Researcher: The surface this nanobody covers is a patch of helices, strands and loops on a type II toxin-antitoxin system RelE/ParE family toxin from Betaproteobacteria.

The target sequence is MRYKILAWVKQGNETSEFTEHYDRLDAKGQARCDERLRYLRDQPPHMWKDPHAKKLSWENDKLCQGIYEIRFEAGRVQQRPMGYFGQGSDEFSIMVWATHKGSQYKPSNFCELAKRRFECVCENKCRTEEIEID

The starting nanobody is QVQLVESGGGLVQAGGSLRLSCAASGFDSGYYFVYWYRQAPGKEREWVAAILLLGGPTEYADSVKGRFTISRDNAKNTVYLQMNSLKPEDTAVYYCYVDDGGEYWGQGTQVTVSA

Backbone model:
């Protein structure tokens, strides 16, 4: 395992936003999420690419710098949990669970949210939890 | 705008060492990896090493692990590839590369390792 997967936890919540979205998936969607995370956590960063992941391609949008999205379909919707490397050595930290339909992400401010949350976590003002995939 | 300039290539005898530099400009955070790739004549470009500029992870291809070390100097916005115990098979043009929503490649620096 190259990377431990972490997820942002809202102040006052017991579980991460990731877990809340994950729990709403059906069994098939949960299995796709698990398979995707299990594969990616063993890959060096240059392998975090289509079809399993994507470094965001908005080269002129500084808010999106450094974000990787994890890609899978569940419930006929493209699921896009996304985050950053480098909170600590050997960690990938999921900050936002977005969905993609047509040409639009929801929430539309996903890059701003991800950056704000990651800065908060790196400053030790916000929590994460480890996502166990086994 | 992102710019990458490699330097430090040259001719070296097998068993020798070289240090490559990648001077990077146009970045406003450390939230990205800088990669080294190499391409030998007639072969596909292959990944060699990566470092996150924020700090923490470094990664190496199996073929260079234990011989090459990637490092950074953020005050100079420069990434280094220290190449030790060089082999003729390491002969290639070495490129630094960043994927930050677009692909940014340097011009490359030639490394030639003689038997």
């Amino acid at each position: 395992m190259r990377y431990k997967i972490l997820a942002w936890v809202k102040q006052g919540n017991e579980t991460s936003e990731f877990t809340e979205h994950y729990d709403r998936l059906d069994a098939k969607g949960q299995a796709r999420c698990d398979e995707r995370l299990r594969y990616l956590r063993d890959q060096p960063p240059h392998m975090w690419k289509d079809p399993h992941a994507k470094k965001l391609s908005w080269e002129n949008d500084k808010l999106c710098q450094g974000i990787y999205e994890i890609r899978f379909e569940a419930g006929r919707v493209q699921q896009r949990p996304m985050g950053y490397f480098g909170q600590g050595s050997d960690e990938f930290s999921i900050m936002v669970w977005a969905t993609h339909k047509g040409s639009q992400y929801k929430p539309s401010n996903f890059c701003e949210l991800a950056k704000r949350r990651f800065e908060c976590v790196c400053e030790n003002k916000c929590r994460t939890e480890e996502i166990e995939i086994d | 705008q992102v710019q990458l300039v490699e330097s430090g290539g040259g001719l070296v005898q097998a068993g020798g060492s070289l240090r490559l530099s990648c001077a990077a400009s146009g970045f406003d955070s450390g939230y990205y990896f800088v990669y080294w790739y190499r391409q030998a004549p007639g072969k596909e470009r292959e990944w060699v090493a990566a470092i996150l500029l924020l700090g923490g992870p470094t990664e190496y291809a199996d073929s260079v692990k234990g011989r090459f070390t990637i490092s950074r100097d953020n005050a100079k916005n420069t990434v280094y590839l220290q190449m030790n115990s060089l082999k003729p098979e390491d002969t290639a043009v070495y490129y630094c590369y960043v994927d930050d929503g677009g692909e940014y490649w340097g011009q490359g620096t030639q490394v030639t390792v003689s038997a």

How do the two meet?

Modeller: Numbering runs sequentially along each chain, without an antibody scheme. In the binder's CDR1, S29 hydrogen-bonds to target Q65, Y31 lies against G66, Y84 and F118, F33 against P45 and F85, and Y35 against H46. Framework W47 covers target P44 and H46. Binder E59 in CDR2 forms a salt bridge with target R2 and a hydrogen bond with Y3, while D100 in CDR3 does the same with K55 and Q65. Every structure, gain, loss and neutral effect here is a computational estimate, not a measurement.

Researcher: With that design as the reference, what does D28V+Y35S in CDR1 do?

Modeller: It ranks far lower, and the complex cannot be modelled reliably. D28 only grazed target K62 and Q65, whereas Y35 rested on H46. Serine probably leaves a gap where the ring was, but the lost charge may matter too.

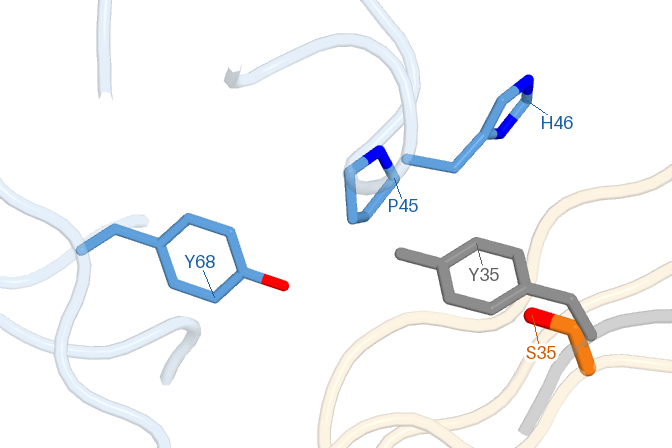
Y35S beside target P45, H46 and Y68, with the old side chain gray, the new one orange and target residues blue. The close-ups each come from a single predicted structure, whose polar contacts are dashed; a bond that most other predictions lack is treated as absent in the text.

Researcher: How about G30L+D100E, in CDR1 and CDR3?

Modeller: This is a predicted gain and becomes the reference. Position 30 has no stable target contact either way. E100 keeps the salt bridge to target K55 and rests against Q65 instead of hydrogen-bonding to it. Binder P57 gains contact with Y3 and the G101 backbone bonds to target S57, while Y31 leaves F118. The longer acid may reach K55 more comfortably, though either mutation could be responsible.

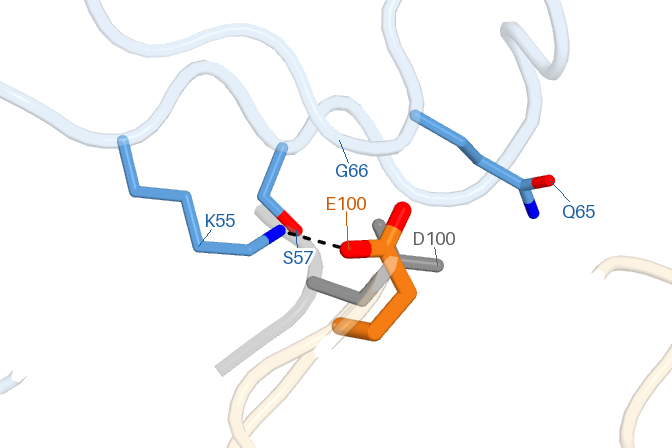
D100E with target K55, S57, Q65 and G66.

Researcher: And Y31F+G56W, in CDR1 and CDR2?

Modeller: The predicted loss is large, with no dependable binding arrangement. Y31 lay against target Y84, and G56 just brushed S89. Phenylalanine removes only a hydroxyl, whereas tryptophan adds great bulk beside a target loop, so I suspect the latter without being able to separate them.

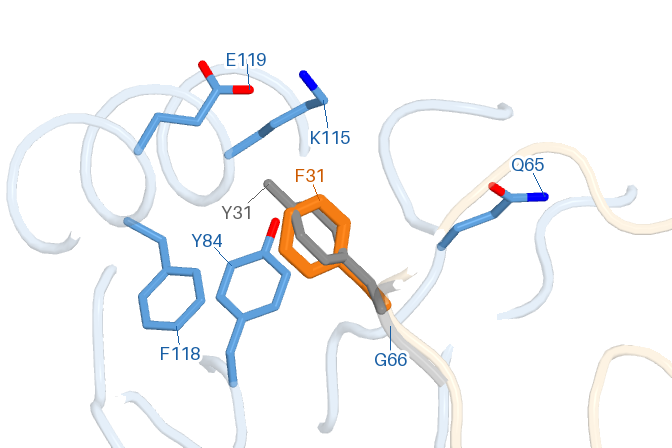
Y31F among target Q65, G66, Y84 and F118.

Researcher: What happens with S29F alone, in CDR1?

Modeller: It is predicted to be severely damaging, leaving the binder's placement uncertain. The serine hydrogen-bonded to target Q65. A phenyl ring cannot replace that hydroxyl and may be too large for the spot.

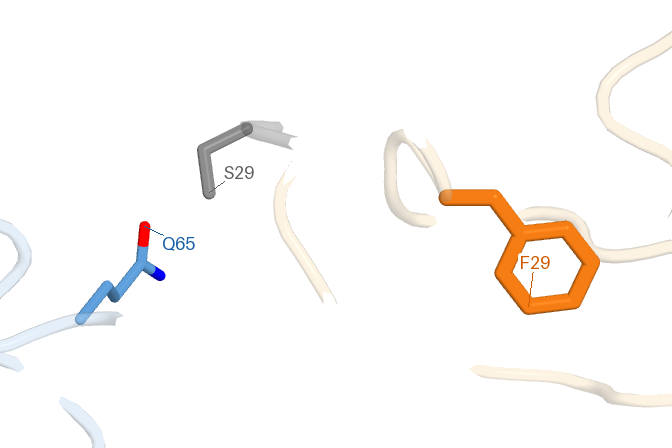
S29F near target Q65, with the mutant laid onto the earlier design's pose.

Researcher: Where does Y31N+P57I, in CDR1 and CDR2, land?

Modeller: It ranks higher, so both mutations carry forward. N31 gives up the ring's contact with target Y84 and only skims that residue and its neighbours. I57 meets Y3, as proline did. Binder L54 loses G86 and F118, and G101 loses its bond to S57. These contacts don't explain the gain, although a branched hydrophobic side chain plausibly suits the Y3 ring.

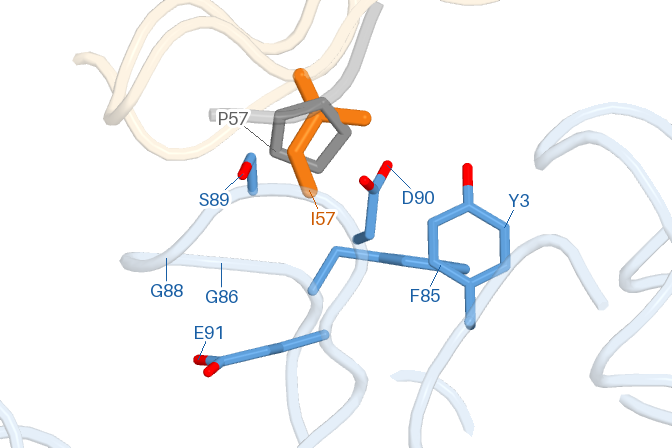
P57I beside target Y3, F85 and the loop around S89.

Researcher: What about L53M in CDR2?

Modeller: A large predicted gain makes this mutant the reference. Neither side chain holds a lasting contact with the target, so the effect seems indirect. The binder's S29 backbone now bonds to target Q65 and L54 returns to G86, though binder E59 also nears the like-charged D90. Flexible methionine may let the loops settle better.

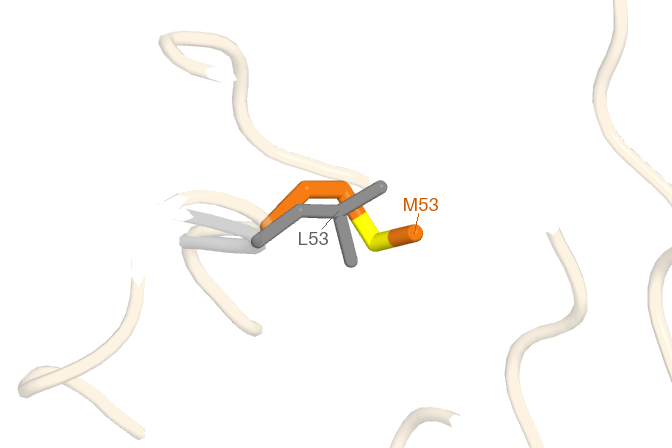
L53M, with no target residue close enough to be drawn.

Researcher: How does G56N+I57P fare, with both in CDR2?

Modeller: It ranks much lower. G56 skimmed target S89 and D90, and I57 lay against Y3 and F85. Both replacements sit against S89 instead, and the S29 backbone bond and L54's contact with G86 disappear. CDR2 seems to shift away from the aromatic residues, though either mutation might cause that.

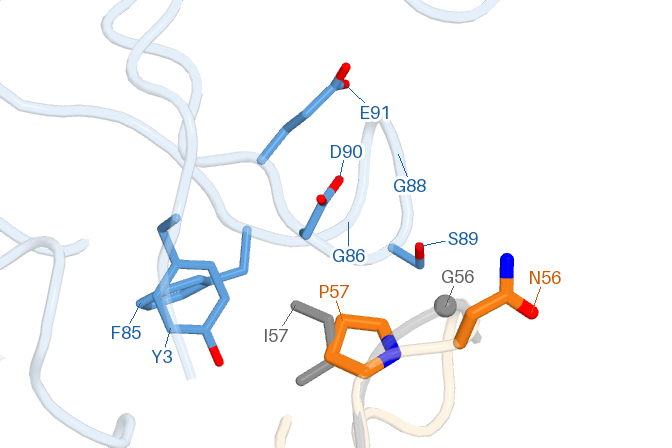
G56N+I57P with target Y3, F85, S89 and D90.

Researcher: Back in CDR1, what does N31F do?

Modeller: That is a predicted loss. Where asparagine made only glancing contact, the ring presses against target Y84, F118 and E119. New contacts form elsewhere, but binder D28 loses K62, Y35 loses P45 and W47 loses P44. Filling this space may tilt the binder off more useful contacts.

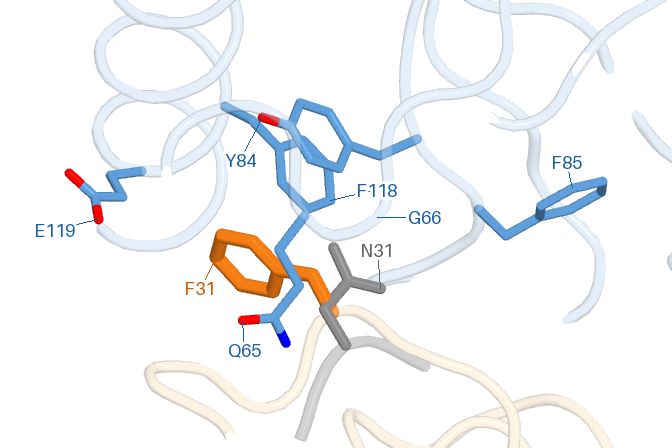
N31F among target Y84, F85, F118 and E119.

Researcher: And N31Q+E100K, in CDR1 and CDR3?

Modeller: The pair is predicted to be very damaging, and no credible complex emerges. E100 paired with target K55, lay against Q65 and bonded to the G66 backbone. Lysine would bring a positive charge up to K55, a likely source of repulsion. Lengthening the lightly engaged N31 could also contribute.

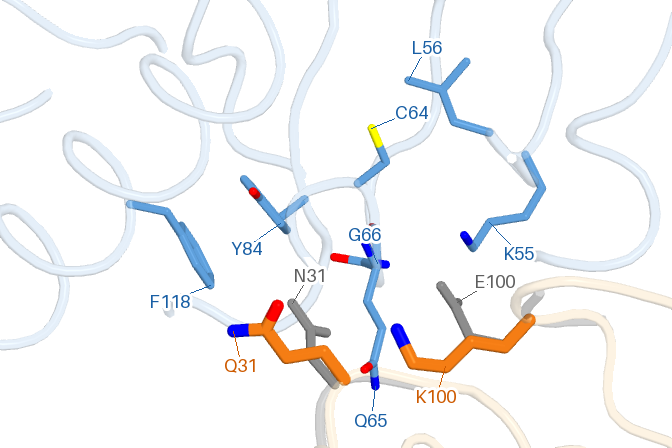
N31Q+E100K near target K55, Q65, G66 and Y84, with the mutant laid onto the earlier design's pose.

Researcher: What comes of N31H+I57L, in CDR1 and CDR2?

Modeller: This mutant ranks lower. H31 engages target Y84 and F118 more closely than asparagine and bonds to the F85 backbone, but L57 only brushes Y3 and F85, where isoleucine sat snugly. Binder Y35, L54 and E59 each lose a contact. A ring at 31 may again displace the binder, or leucine's different branching may fit poorly.

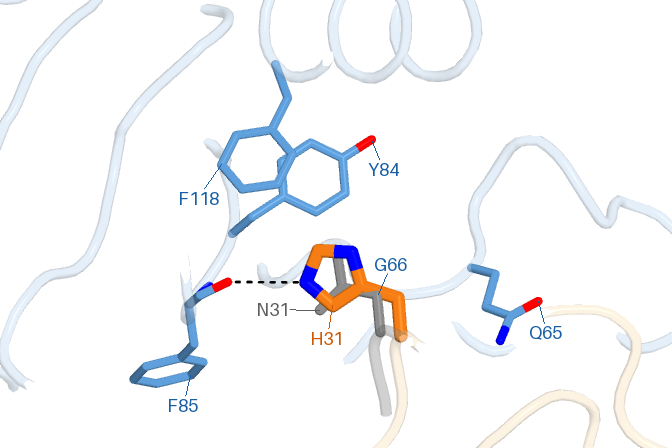
N31H with target Y84, F85 and F118.

Researcher: How about S29W+F33M, both in CDR1?

Modeller: A large predicted loss follows, without a trustworthy pose. S29 bonded to target Q65 through both side chain and backbone, and F33 covered P45 and F85. Tryptophan probably repeats the trouble seen with S29F, so this says little about methionine's ability to replace the ring at 33.

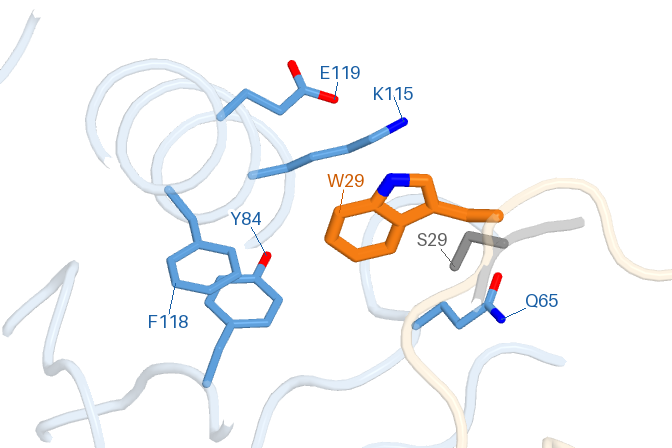
S29W near target Q65, Y84, K115 and F118.

Researcher: What does E100A do by itself in CDR3?

Modeller: It is predicted to be damaging. The salt bridge to target K55 goes, along with the Q65 and G66 contacts. A100 instead lies against target W58 and bonds to it backbone to backbone, while binder F27 reaches W58 and Y104 reaches target E59. The new arrangement apparently cannot repay the loss of the acid.

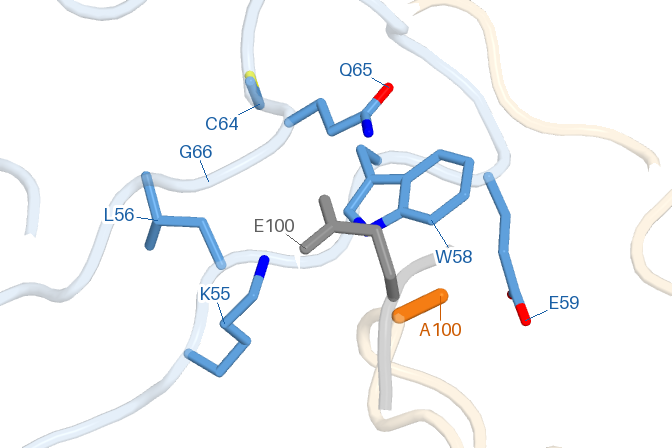
A100 replacing E100, with target K55, W58, Q65 and G66.

Researcher: And G56A in CDR2?

Modeller: It ranks far lower. Alanine merely grazes target S89, much as glycine did, yet binder I57 now meets S89, L54 loses G86 and the S29 backbone bond to Q65 breaks. Since one methyl group is enough, the loop probably needs glycine's backbone freedom or lack of bulk. That fits the tryptophan and asparagine mutants too.

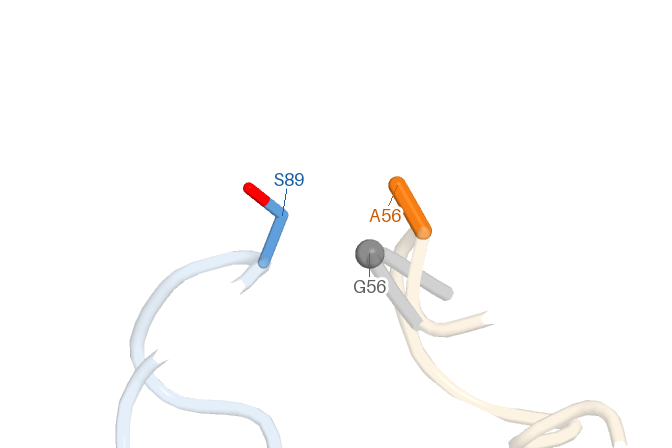
G56A beside target S89.

Researcher: What of G56R+E100L, in CDR2 and CDR3?

Modeller: The result is a steep predicted loss. R56 makes only faint contact with target Q87 and S89. L100 turns to W58 as alanine did, giving up the K55 salt bridge, and the S29 backbone bond and L54's hold on G86 vanish. Both positions already suffer when changed singly, so both probably contribute.

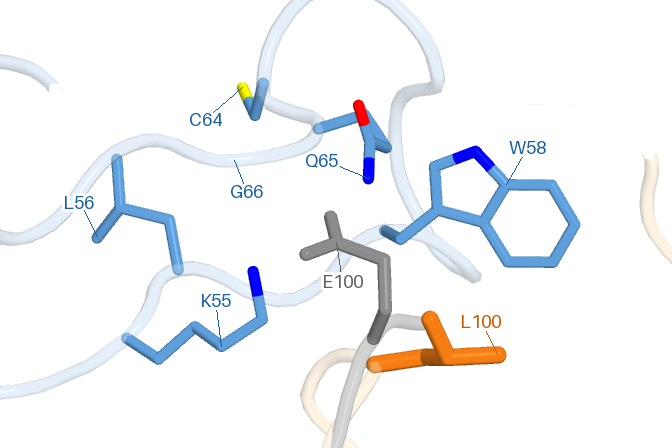
E100L with target K55, W58, Q65 and G66.

Researcher: How does L52Q in CDR2 compare?

Modeller: It ranks far below the reference. Leucine lay against target F85, whereas glutamine hydrogen-bonds to the G86 backbone. Binder L54 moves from G86 to Q87, I57 trades Y3 for S89, and the S29 backbone bond is lost. A polar bond seems a poor exchange for covering that hydrophobic ring.

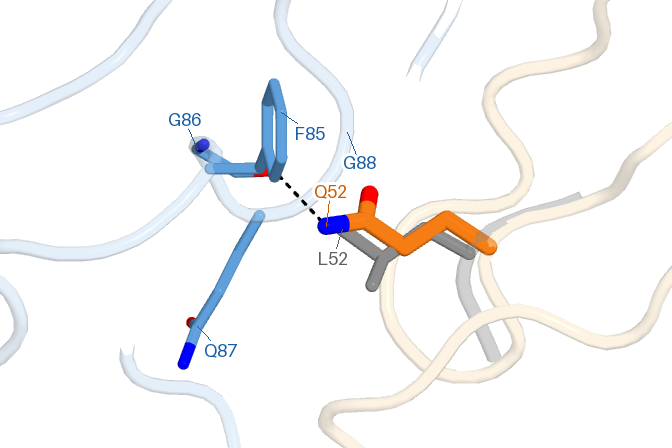
L52Q beside target F85, G86, Q87 and G88.

Researcher: And Y32F+Y35W, both in CDR1?

Modeller: They are predicted to be strongly damaging together. F32 skims target Q65 as tyrosine did, and W35 still lies against P45 and H46, though binder L54 loses G86. Such similar contacts leave the size of the drop unexplained.

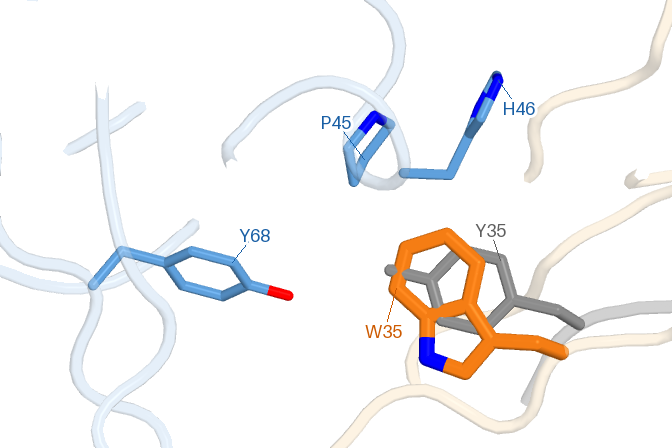
Y35W against target P45, H46 and Y68.

Researcher: What does S29R+Y32V do in the same loop?

Modeller: It brings a large predicted loss. R29 rests against target Q65 without serine's hydrogen bonds and approaches the positively charged K115. V32, like tyrosine, hardly reaches Q65. Binder D28, E59 and E100 lose contacts with K62, P44 and G66 respectively. Excess bulk at 29 fits the earlier mutants, here perhaps with added repulsion, but valine may share the blame.

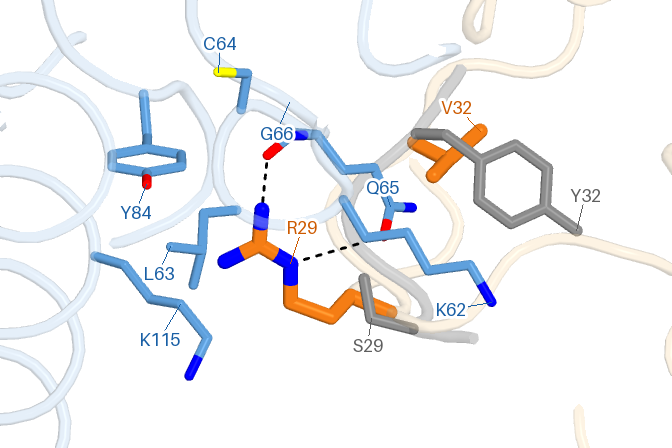
S29R+Y32V with target K62, Q65, G66 and K115.

Researcher: How about I57Y+G101N, in CDR2 and CDR3?

Modeller: This ranks much lower, and the predictions cannot place the binder with confidence. I57 fitted against target Y3 and F85, while G101 lightly met target S57. Tyrosine may crowd the aromatic pair, or asparagine may restrict CDR3.

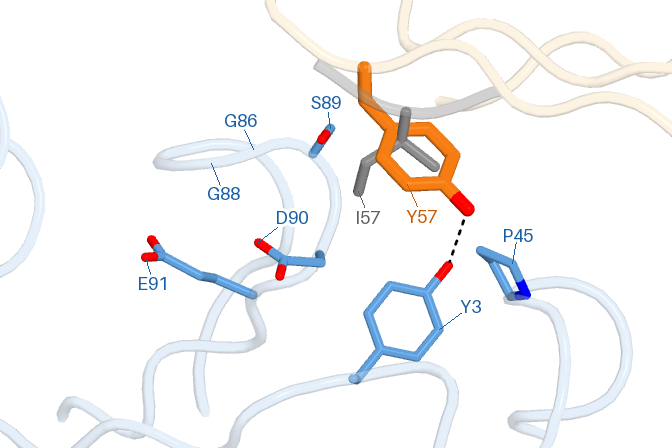
I57Y near target Y3, P45, S89 and D90.

Researcher: Which design is best overall?

Modeller: The one carrying G30L+Y31N+L53M+P57I+D100E. It ranks far higher than the start and has a confidently predicted interface, though whether it really binds is unknown.

Its sequence is QVQLVESGGGLVQAGGSLRLSCAASGFDSLNYFVYWYRQAPGKEREWVAAILMLGGITEYADSVKGRFTISRDNAKNTVYLQMNSLKPEDTAVYYCYVDEGGEYWGQGTQVTVSA

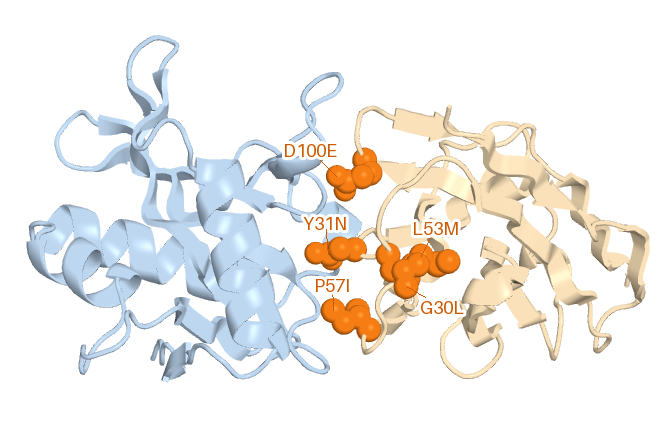
The final complex, with the target pale blue, the binder pale orange and side chains that differ from the start as orange spheres.

Researcher: So what does this target want from a binder?

Modeller: The predictions favor a hydrophobic centre flanked by acids. Binder F33, Y35 and W47 cover target P44, P45, H46 and F85, while L52, L54 and I57 meet F85, G86 and Y3. Around them, binder D28, E59 and E100 pair with target K62, R2 and K55, and a small hydroxyl side chain at 29 bonds to Q65. Single mutations support keeping S29, L52, G56 and E100, and favor asparagine over phenylalanine at 31 and methionine over leucine at 53. The case for the other positions rests on contacts or paired mutations. The things to avoid are bulk at 29, rings at 31, polarity at 52, any side chain at 56 and losing the acid at 100, even when the replacement makes new contacts.